Mutating a minibinder against cell division protein ZapC

The target was cell division protein ZapC from Alteromonadaceae.

Target sequence: MLLPSGHWKWYIDKQSHFLMIELNAGLSFQTAFVDSQLQVIPENLYFEILHSQCFIESLEAVNQSNVPFEQSVKTQIALNATAAKCFHKPVIHKSWLYEKHPSCLVGPEQQLAWLSCNQESYLVLTLQQQGSLALCLNLSEDFKTADNKIHKQFSLINVHSDRLVSLEQINDDPIEQSNEHIN

Starting minibinder: MSEPNVITFTFNRKGSDDDDDDDDFWNNFTIFVIRVRSDGDEDDVIAALAKMLDDEELEEAMEILLRLR

This is the structural model for those sequences.
């Protein structure tokens, strides 16, 4: 299992403009984000305690889900979630593109949820919640919304929380409702 | 010119060649991009990759490393 280290280093690749994480042994992971999407990244920025906490929390959220992710996928999710939480510029919400589910609420940050449009559902990880807005990381394949925009895997989507269905609240058990009132 | 040799691994997991493999859906669509500087100790690189990759990805990465020597 990959553990975060204070020797991990953030940098912008000069050719591709992607935000990179230099890991151990000269390995660098390419995040899904380019510098134009991000706050300014200082030179020689090493992983701080808060970055490590974001990584661990994201990894735990994925591990606690019922989705059978392979370890490499979990690592990729957690690294991209960390980059997004720590450095991404604000994202304009576009809730009108997605189906409403007002009875299914997303709770605290770092939950897996379904986001639905065009009769399909897409898996997302919530990163931040501010009031009724949830910032989500797309875990699914690329998809297109009715405005003809393509949402790449690991891109950010900002929506009202009533567009999300929490995986923790999905239950296959039958629900028995009995309303017996006498007199 | 003075830049170190950088090996880029892109792991694009397509679904099985079969028509009905649905259990690996999320794993089949993830693109995993790693860059490796070639000036490091190969055993250390392989050990670090093993912490990140599954067995199939690791075998692919090792084959690529051998071909790029």

All structures and binding effects described here were predicted by computer rather than measured in a laboratory.

1. M1S replaced the binder's first residue, a loop methionine with no lasting target contact. The variant was predicted to bind about as tightly as the starting design, which was retained. Serine also left the target untouched, so this end of the chain probably mattered little.

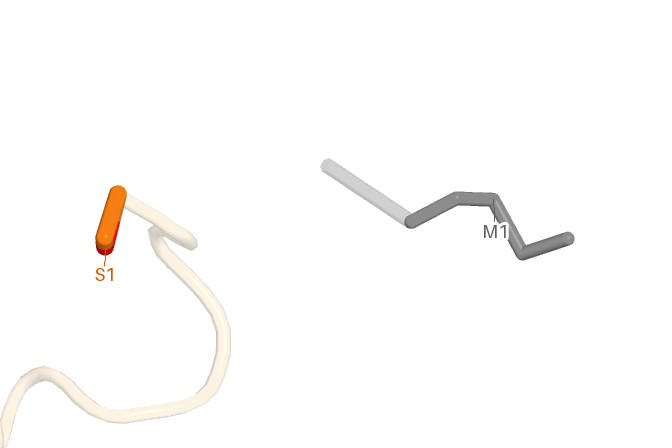
M1S, with the old binder overlaid on the new pose and no target residue in range; close-ups show old side chains in gray, new ones in orange and target residues in blue. Only one of the repeated predictions is pictured each time, with dashes for its possible hydrogen bonds; some don't hold up in repeat predictions, and the text doesn't count them.

2. I34F changed an isoleucine in the binder's second strand that rested on target Leu27. Predicted binding became tighter, making this the best design so far. The phenylalanine reached both Leu27 and Phe29 of the target, although binder Val36 and Ala48 left Leu27. Its broad ring probably covered this hydrophobic strand surface better than isoleucine had.

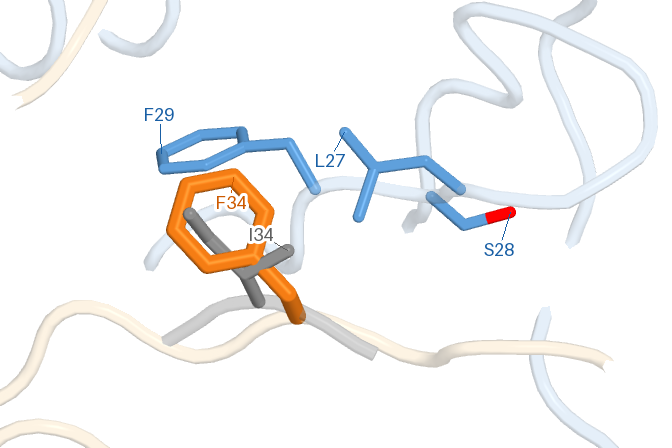
I34F with target Leu27, Ser28 and Phe29.

3. F32I/R35K altered the same strand. Binder Phe32 had touched target Phe29, Ser72 and Gln76, while Arg35 had a salt bridge to target Asp13 and a backbone hydrogen bond to Ser28. The variant was predicted to bind more tightly, and both mutations were carried forward. Ile32 gave up only Ser72. Lys35 kept both bonds and also packed against target Asp13 and Met20, and binder Lys51 gained a backbone bond to target Leu2. The fit may have been snugger, but neither mutation could be credited alone.

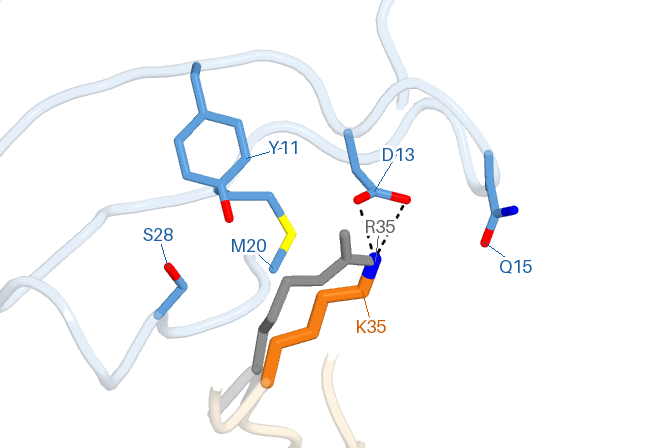
R35K with target Tyr11, Asp13, Gln15, Met20 and Ser28.

4. R37K/K51E changed two basic binder residues. Arg37, in the second strand, had lain against target Gly26 and paired with its backbone. Lys51, in the first helix, had packed against target Leu2 and hydrogen-bonded through its backbone to Leu2 and Gln71. Much weaker binding was predicted, and the pair was dropped. No reliable pose emerged, leaving it unclear whether the conservative swap or the charge reversal was responsible.

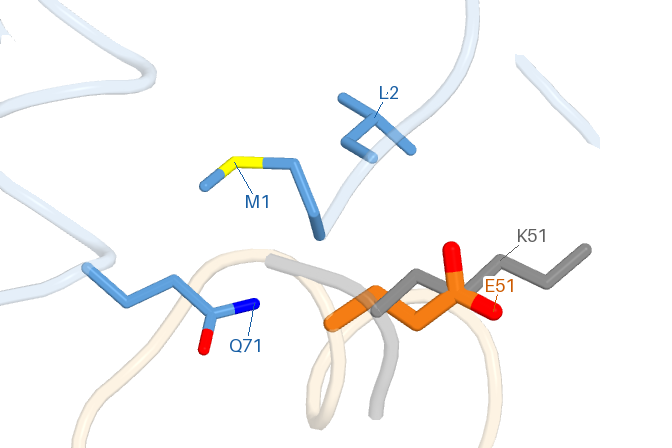
K51E with target Met1, Leu2 and Gln71.

5. K51E alone reversed the charge of the binder lysine that touched target Leu2 and Gln71. This variant was predicted to bind far more weakly than the best design so far and was discarded. Its pose was again uncertain, so this mutation could have accounted for the previous loss. Lys51 had no salt bridge to lose, but another negative charge may have been unwelcome in this design, where binder Asp54 already lay near target Glu70.

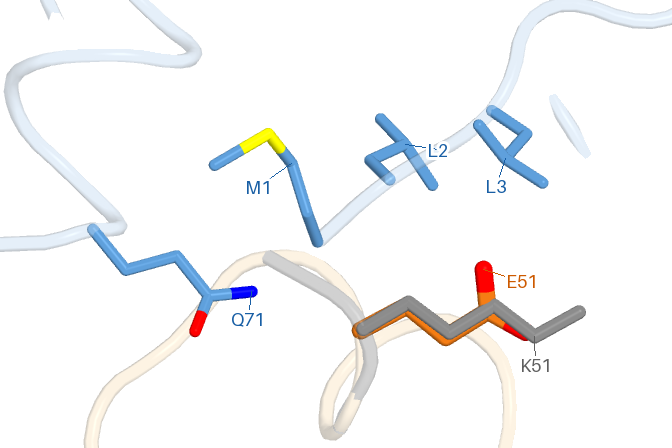
K51E with target Met1, Leu2, Leu3 and Gln71.

6. I31M/R37L/A50I placed hydrophobic residues at three binder sites. Loop residue Ile31 had only grazed target Gln76, Arg37 had paired with target Gly26, and helical Ala50 had brushed target Gln71. The prediction was for much weaker binding, so none was kept. With no dependable placement of the binder, contacts could not explain the loss.

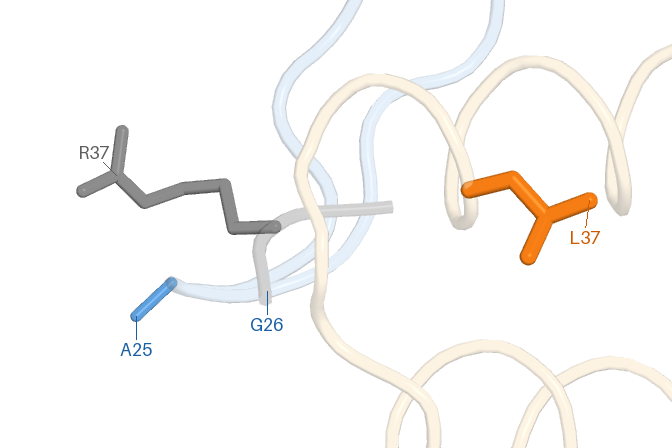
R37L with target Ala25 and Gly26, the variant overlaid on the earlier pose.

7. N27H/K51E combined a loop mutation with the charge reversal beside target Leu2 and Gln71. Binder Asn27 had hydrogen-bonded to the backbone of target Pro68 and Glu70 and rested on Phe69 and Glu70. The variant was predicted to bind far more weakly and was set aside. His27 found no stable contact, Glu51 only skimmed target Met1 and Leu2, and binder Met52 lost its backbone bond to target Ser72. Since K51E had been harmful alone, the histidine's share was unknown.

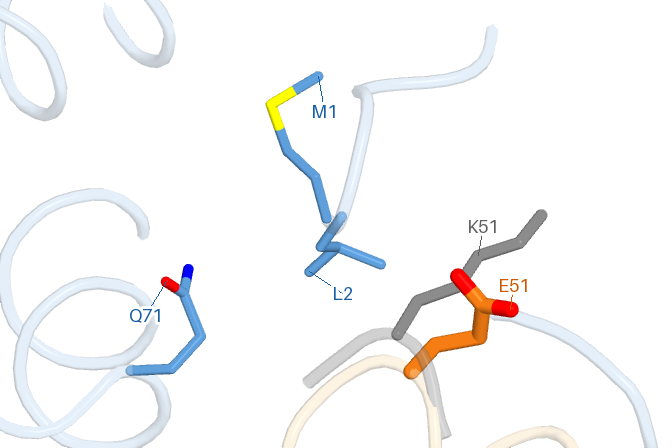
K51E with target Met1, Leu2 and Gln71.

8. D54I replaced an aspartate in the loop between the binder's helices, close to the like charge of target Glu70. Predicted binding was much weaker, and the aspartate stayed. The variant had no trustworthy pose to explain this. Any relief of repulsion may have been outweighed by losing a small polar residue, of a kind that often shapes turns and caps helices.

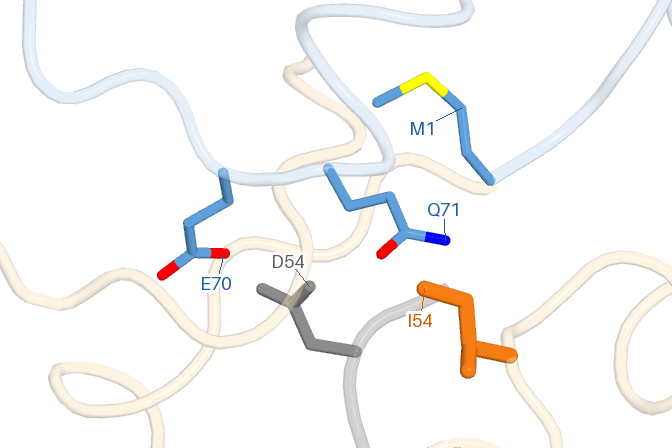
D54I with target Met1, Glu70 and Gln71, the variant overlaid on the earlier pose.

9. F29Y added a hydroxyl to a binder loop ring that lay against target Ser140, Glu141 and Gln153. The variant was predicted to bind about equally well and was not adopted. Tyr29 held no consistent contact, suggesting that the ring's packing had contributed little in this pose.

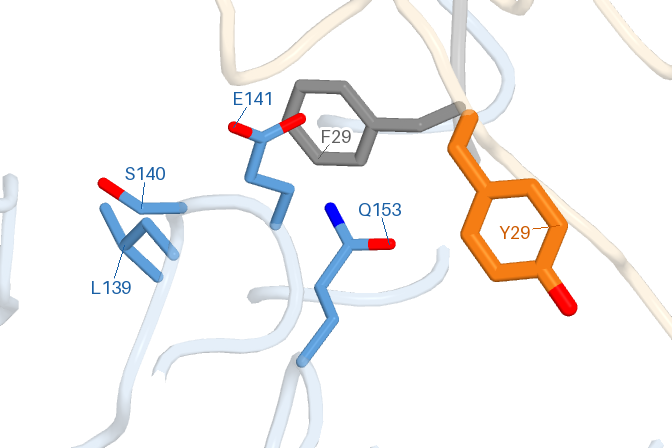
F29Y with target Leu139, Ser140, Glu141 and Gln153.

10. F34L/K35L changed neighbors in the binder's strand. Phe34 had covered target Leu27 and Phe29, and Lys35 had contacted target Asp13, Met20 and Ser28. The pair was predicted to bind much more weakly and was rejected. Leu34 touched the same residues as before, and Leu35 kept Met20 and the backbone bond to Ser28, but the Asp13 salt bridge was gone. Binder Thr30 also lost target Gln153 and Phe154. The missing charge, the smaller side chain at position 34, or both could have been responsible.

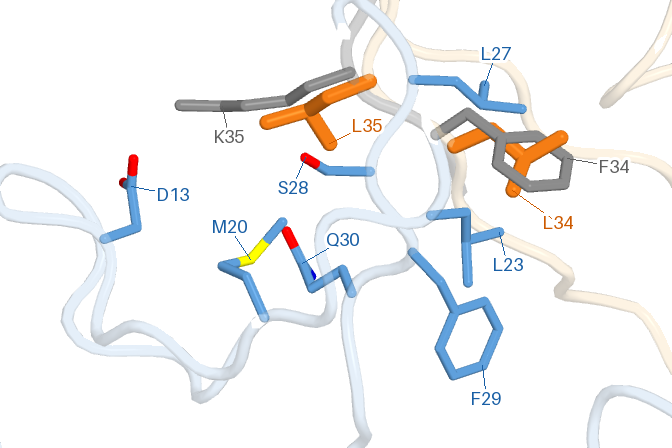
F34L/K35L with target Asp13, Met20, Leu23 and Leu27 through Gln30.

11. D19R reversed a charge in the binder's acidic loop, where Asp19 had no regular target partner. Predicted binding was essentially unchanged, so the best design so far stood. Arginine found no partner either, probably because this position faced solvent.

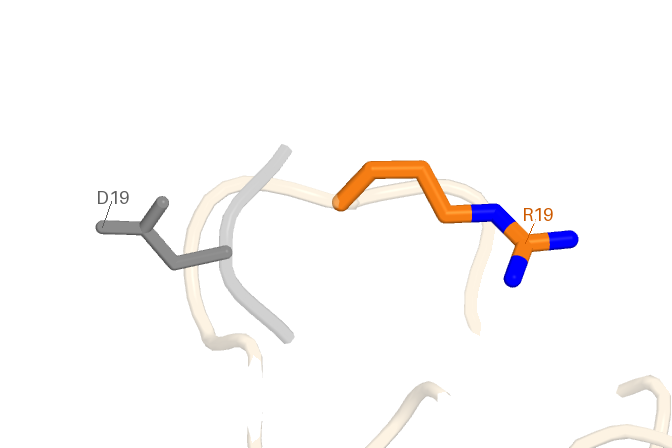
D19R, with the old binder overlaid on the new pose and no target residue in range.

12. D23I replaced a binder loop aspartate that leaned on target Pro68. The variant was predicted to bind no more or less tightly and was left behind. Isoleucine made the same contact, suggesting that this spot was indifferent to the choice between a charged and a hydrophobic side chain.

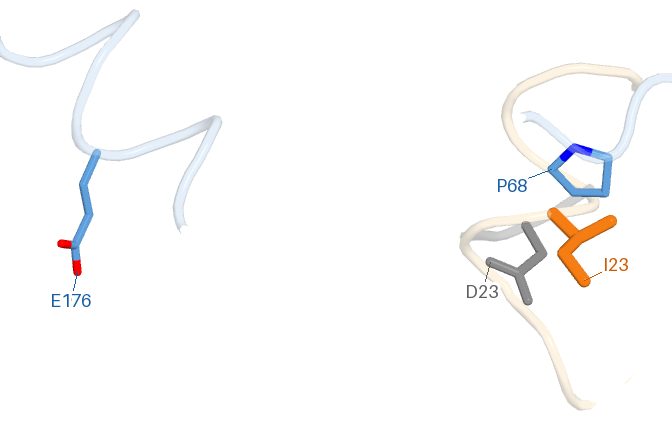
D23I with target Pro68 and Glu176.

13. R13Q/D17G/W26Y changed three residues in the binder's long loop. Arg13 and Asp17 had no persistent target contacts, whereas Trp26 had packed against target Val67, Phe69, Trp114 and Leu123. Tighter binding was predicted, and this became the best design so far. The pose shifted, leaving Gly17 and Tyr26 without stable contacts and Gln13 just reaching target Glu70. Elsewhere, binder Met52 gained a backbone hydrogen bond to target Thr75, and binder Leu53 and Glu57 made new contacts with target Ser72. Better seating against that target helix may have outweighed the lost tryptophan packing.

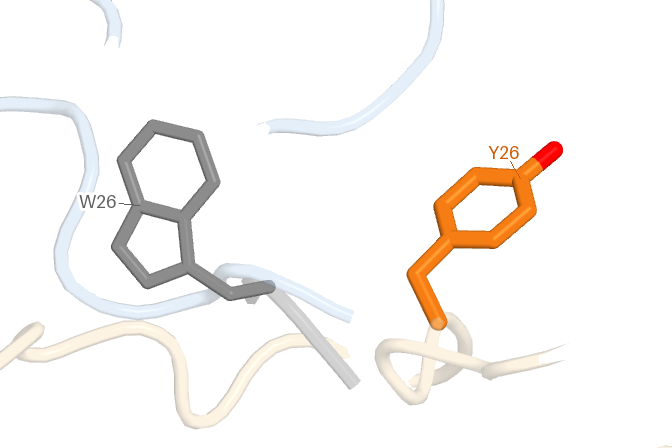
W26Y, with the old binder overlaid on the new pose and no target residue in range.

14. I31D/E57Q added an acid to the binder's loop and removed one from its second helix. Ile31 had hydrogen-bonded through its backbone to target Gln76, while Glu57 had bonded to target Ser72 but sat near the like-charged Glu70. The variant was predicted to bind far more tightly, and both mutations were kept. In another shifted pose, Asp31 only brushed Gln76, Gln57 still bonded to Ser72, and binder Gln13 gained hydrogen bonds to target Ser72 and Gln76. These bonds and the reduced repulsion plausibly helped, though the two mutations were never separated.

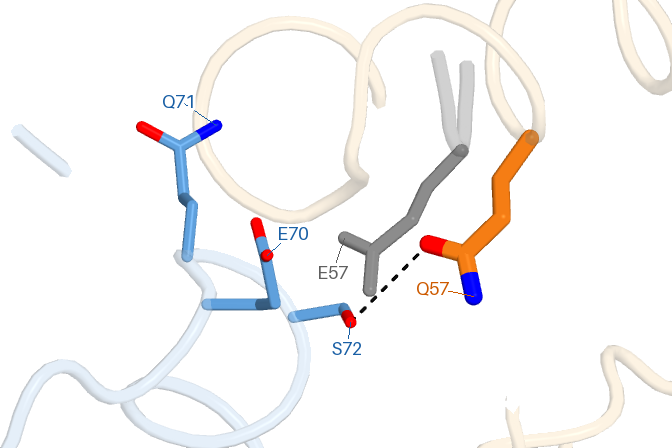
E57Q with target Glu70, Gln71 and Ser72.

15. Q13L/A48L/A50L introduced three leucines. Binder Gln13 had bonded to target Ser72 and Gln76. In the binder's first helix, Ala48 had grazed target Asn24 and Leu27, and Ala50 had a backbone bond to target Gln71. Predicted binding weakened sharply, and the variant was discarded. Leu48 packed against Asn24 and Leu27, and Leu50 kept its bond, but Leu13 merely skimmed the target helix. Losing the glutamine's hydrogen bonds was a plausible cause, although the added bulk could also have contributed.

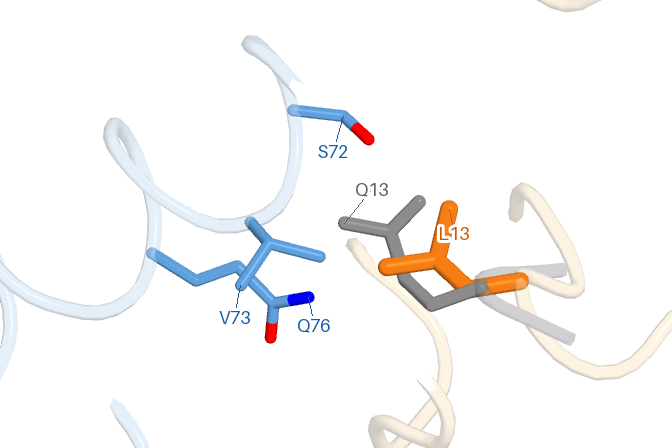
Q13L with target Ser72, Val73 and Gln76.

16. F34W enlarged the binder ring that covered target Leu27 and Phe29. The variant was predicted to bind much more weakly, so phenylalanine remained. Trp34 reached target Leu23 and Ser28 as well, but binder Gln13, Val45 and Ala50 lost contacts with target Ser72, Gly26 and Gln71, respectively. The larger ring probably displaced other parts of the interface, so touching more residues did not mean fitting better.

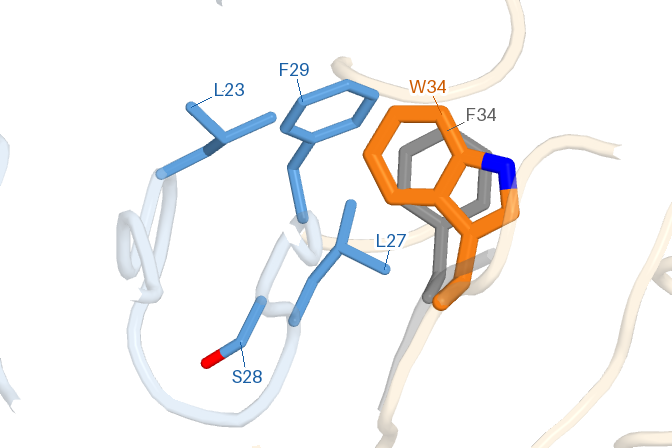
F34W with target Leu23, Leu27, Ser28 and Phe29.

17. M1S/K51E revisited two mutations on the best design so far. Binder Met1 had no lasting contact, and Lys51 packed against target Leu2, with a backbone bond to Gln71. Predicted binding stayed about the same, and the pair was not taken up. Ser1 remained free, while Glu51 preserved both contacts. The earlier cost of K51E thus appeared to depend on context, perhaps eased by the new pose or the removal of binder Glu57.

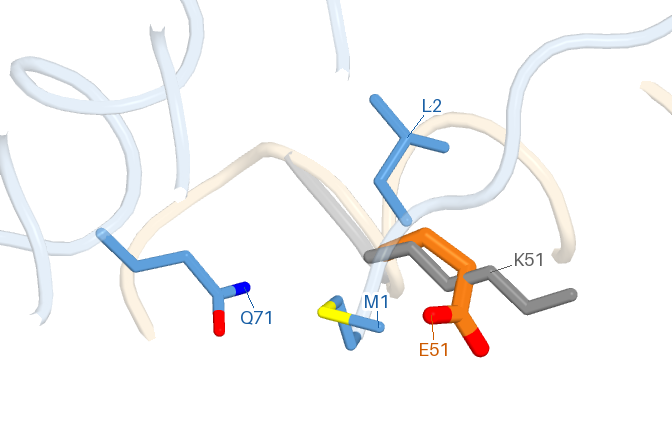
K51E with target Met1, Leu2 and Gln71.

18. N27S/N28R/V33I changed two binder loop residues and one in the strand. Asn27 now lacked a stable contact, Asn28 bonded to target Glu141 and Gln153, and Val33 packed and paired with target Gln30. The variant was predicted to bind about as tightly and was not adopted. Ser27 gained a hydrogen bond to the backbone of target Leu139, Arg28 bonded to Glu141 and Gln153 through its backbone without forming a salt bridge, and Ile33 behaved like valine. Binder Thr30 lost its packing on target Gln153, so small gains and losses may have cancelled.

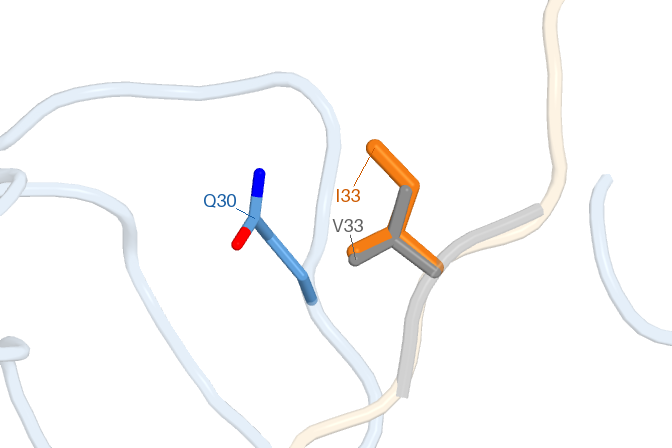
V33I with target Gln30.

The best design overall was variant 14, carrying R13Q/D17G/W26Y/I31D/F32I/I34F/R35K/E57Q. It was predicted to bind far more tightly than the starting design, with a confidently modelled interface.

Final sequence: MSEPNVITFTFNQKGSGDDDDDDDFYNNFTDIVFKVRSDGDEDDVIAALAKMLDDEQLEEAMEILLRLR

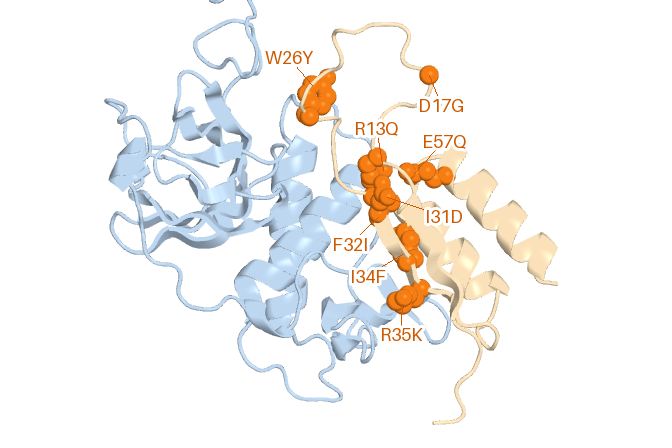
The final complex, with the target in pale blue, the binder in pale orange and side chains that differ from the start as orange spheres.

Against ZapC, the predictions favor a binder strand whose positions 33, 35 and 37 pair with the backbone of target Gln30, Ser28 and Gly26. Position 34 suits phenylalanine over target Leu27 and Phe29, with isoleucine less favorable and tryptophan apparently too large. Lysine is favored at position 35, although its salt bridge to target Asp13 was absent from the final model. Hydrophobic binder residues Ile32, Val45, Leu49 and Met52 complete the packing on target Phe29, Leu27, Leu23 and Leu2.

Around target Glu70, Ser72 and Gln76, the predictions favor polar side chains: neutral glutamines at binder positions 13 and 57, and Asp54, which hydrogen-bonded to Ser72 in the final model despite the nearby acid. That model also placed binder Phe25, Tyr26 and Phe29 on hydrophobic surface including target Trp114, Val67 and Phe69, though the loop's contacts varied between poses. Binder positions 1, 19 and 23 appear tolerant. The predictions argue against isoleucine at 54, against leucines introduced together at 34 and 35 or at 13, 48 and 50, and against glutamate at 51, which was tolerated only in the later design.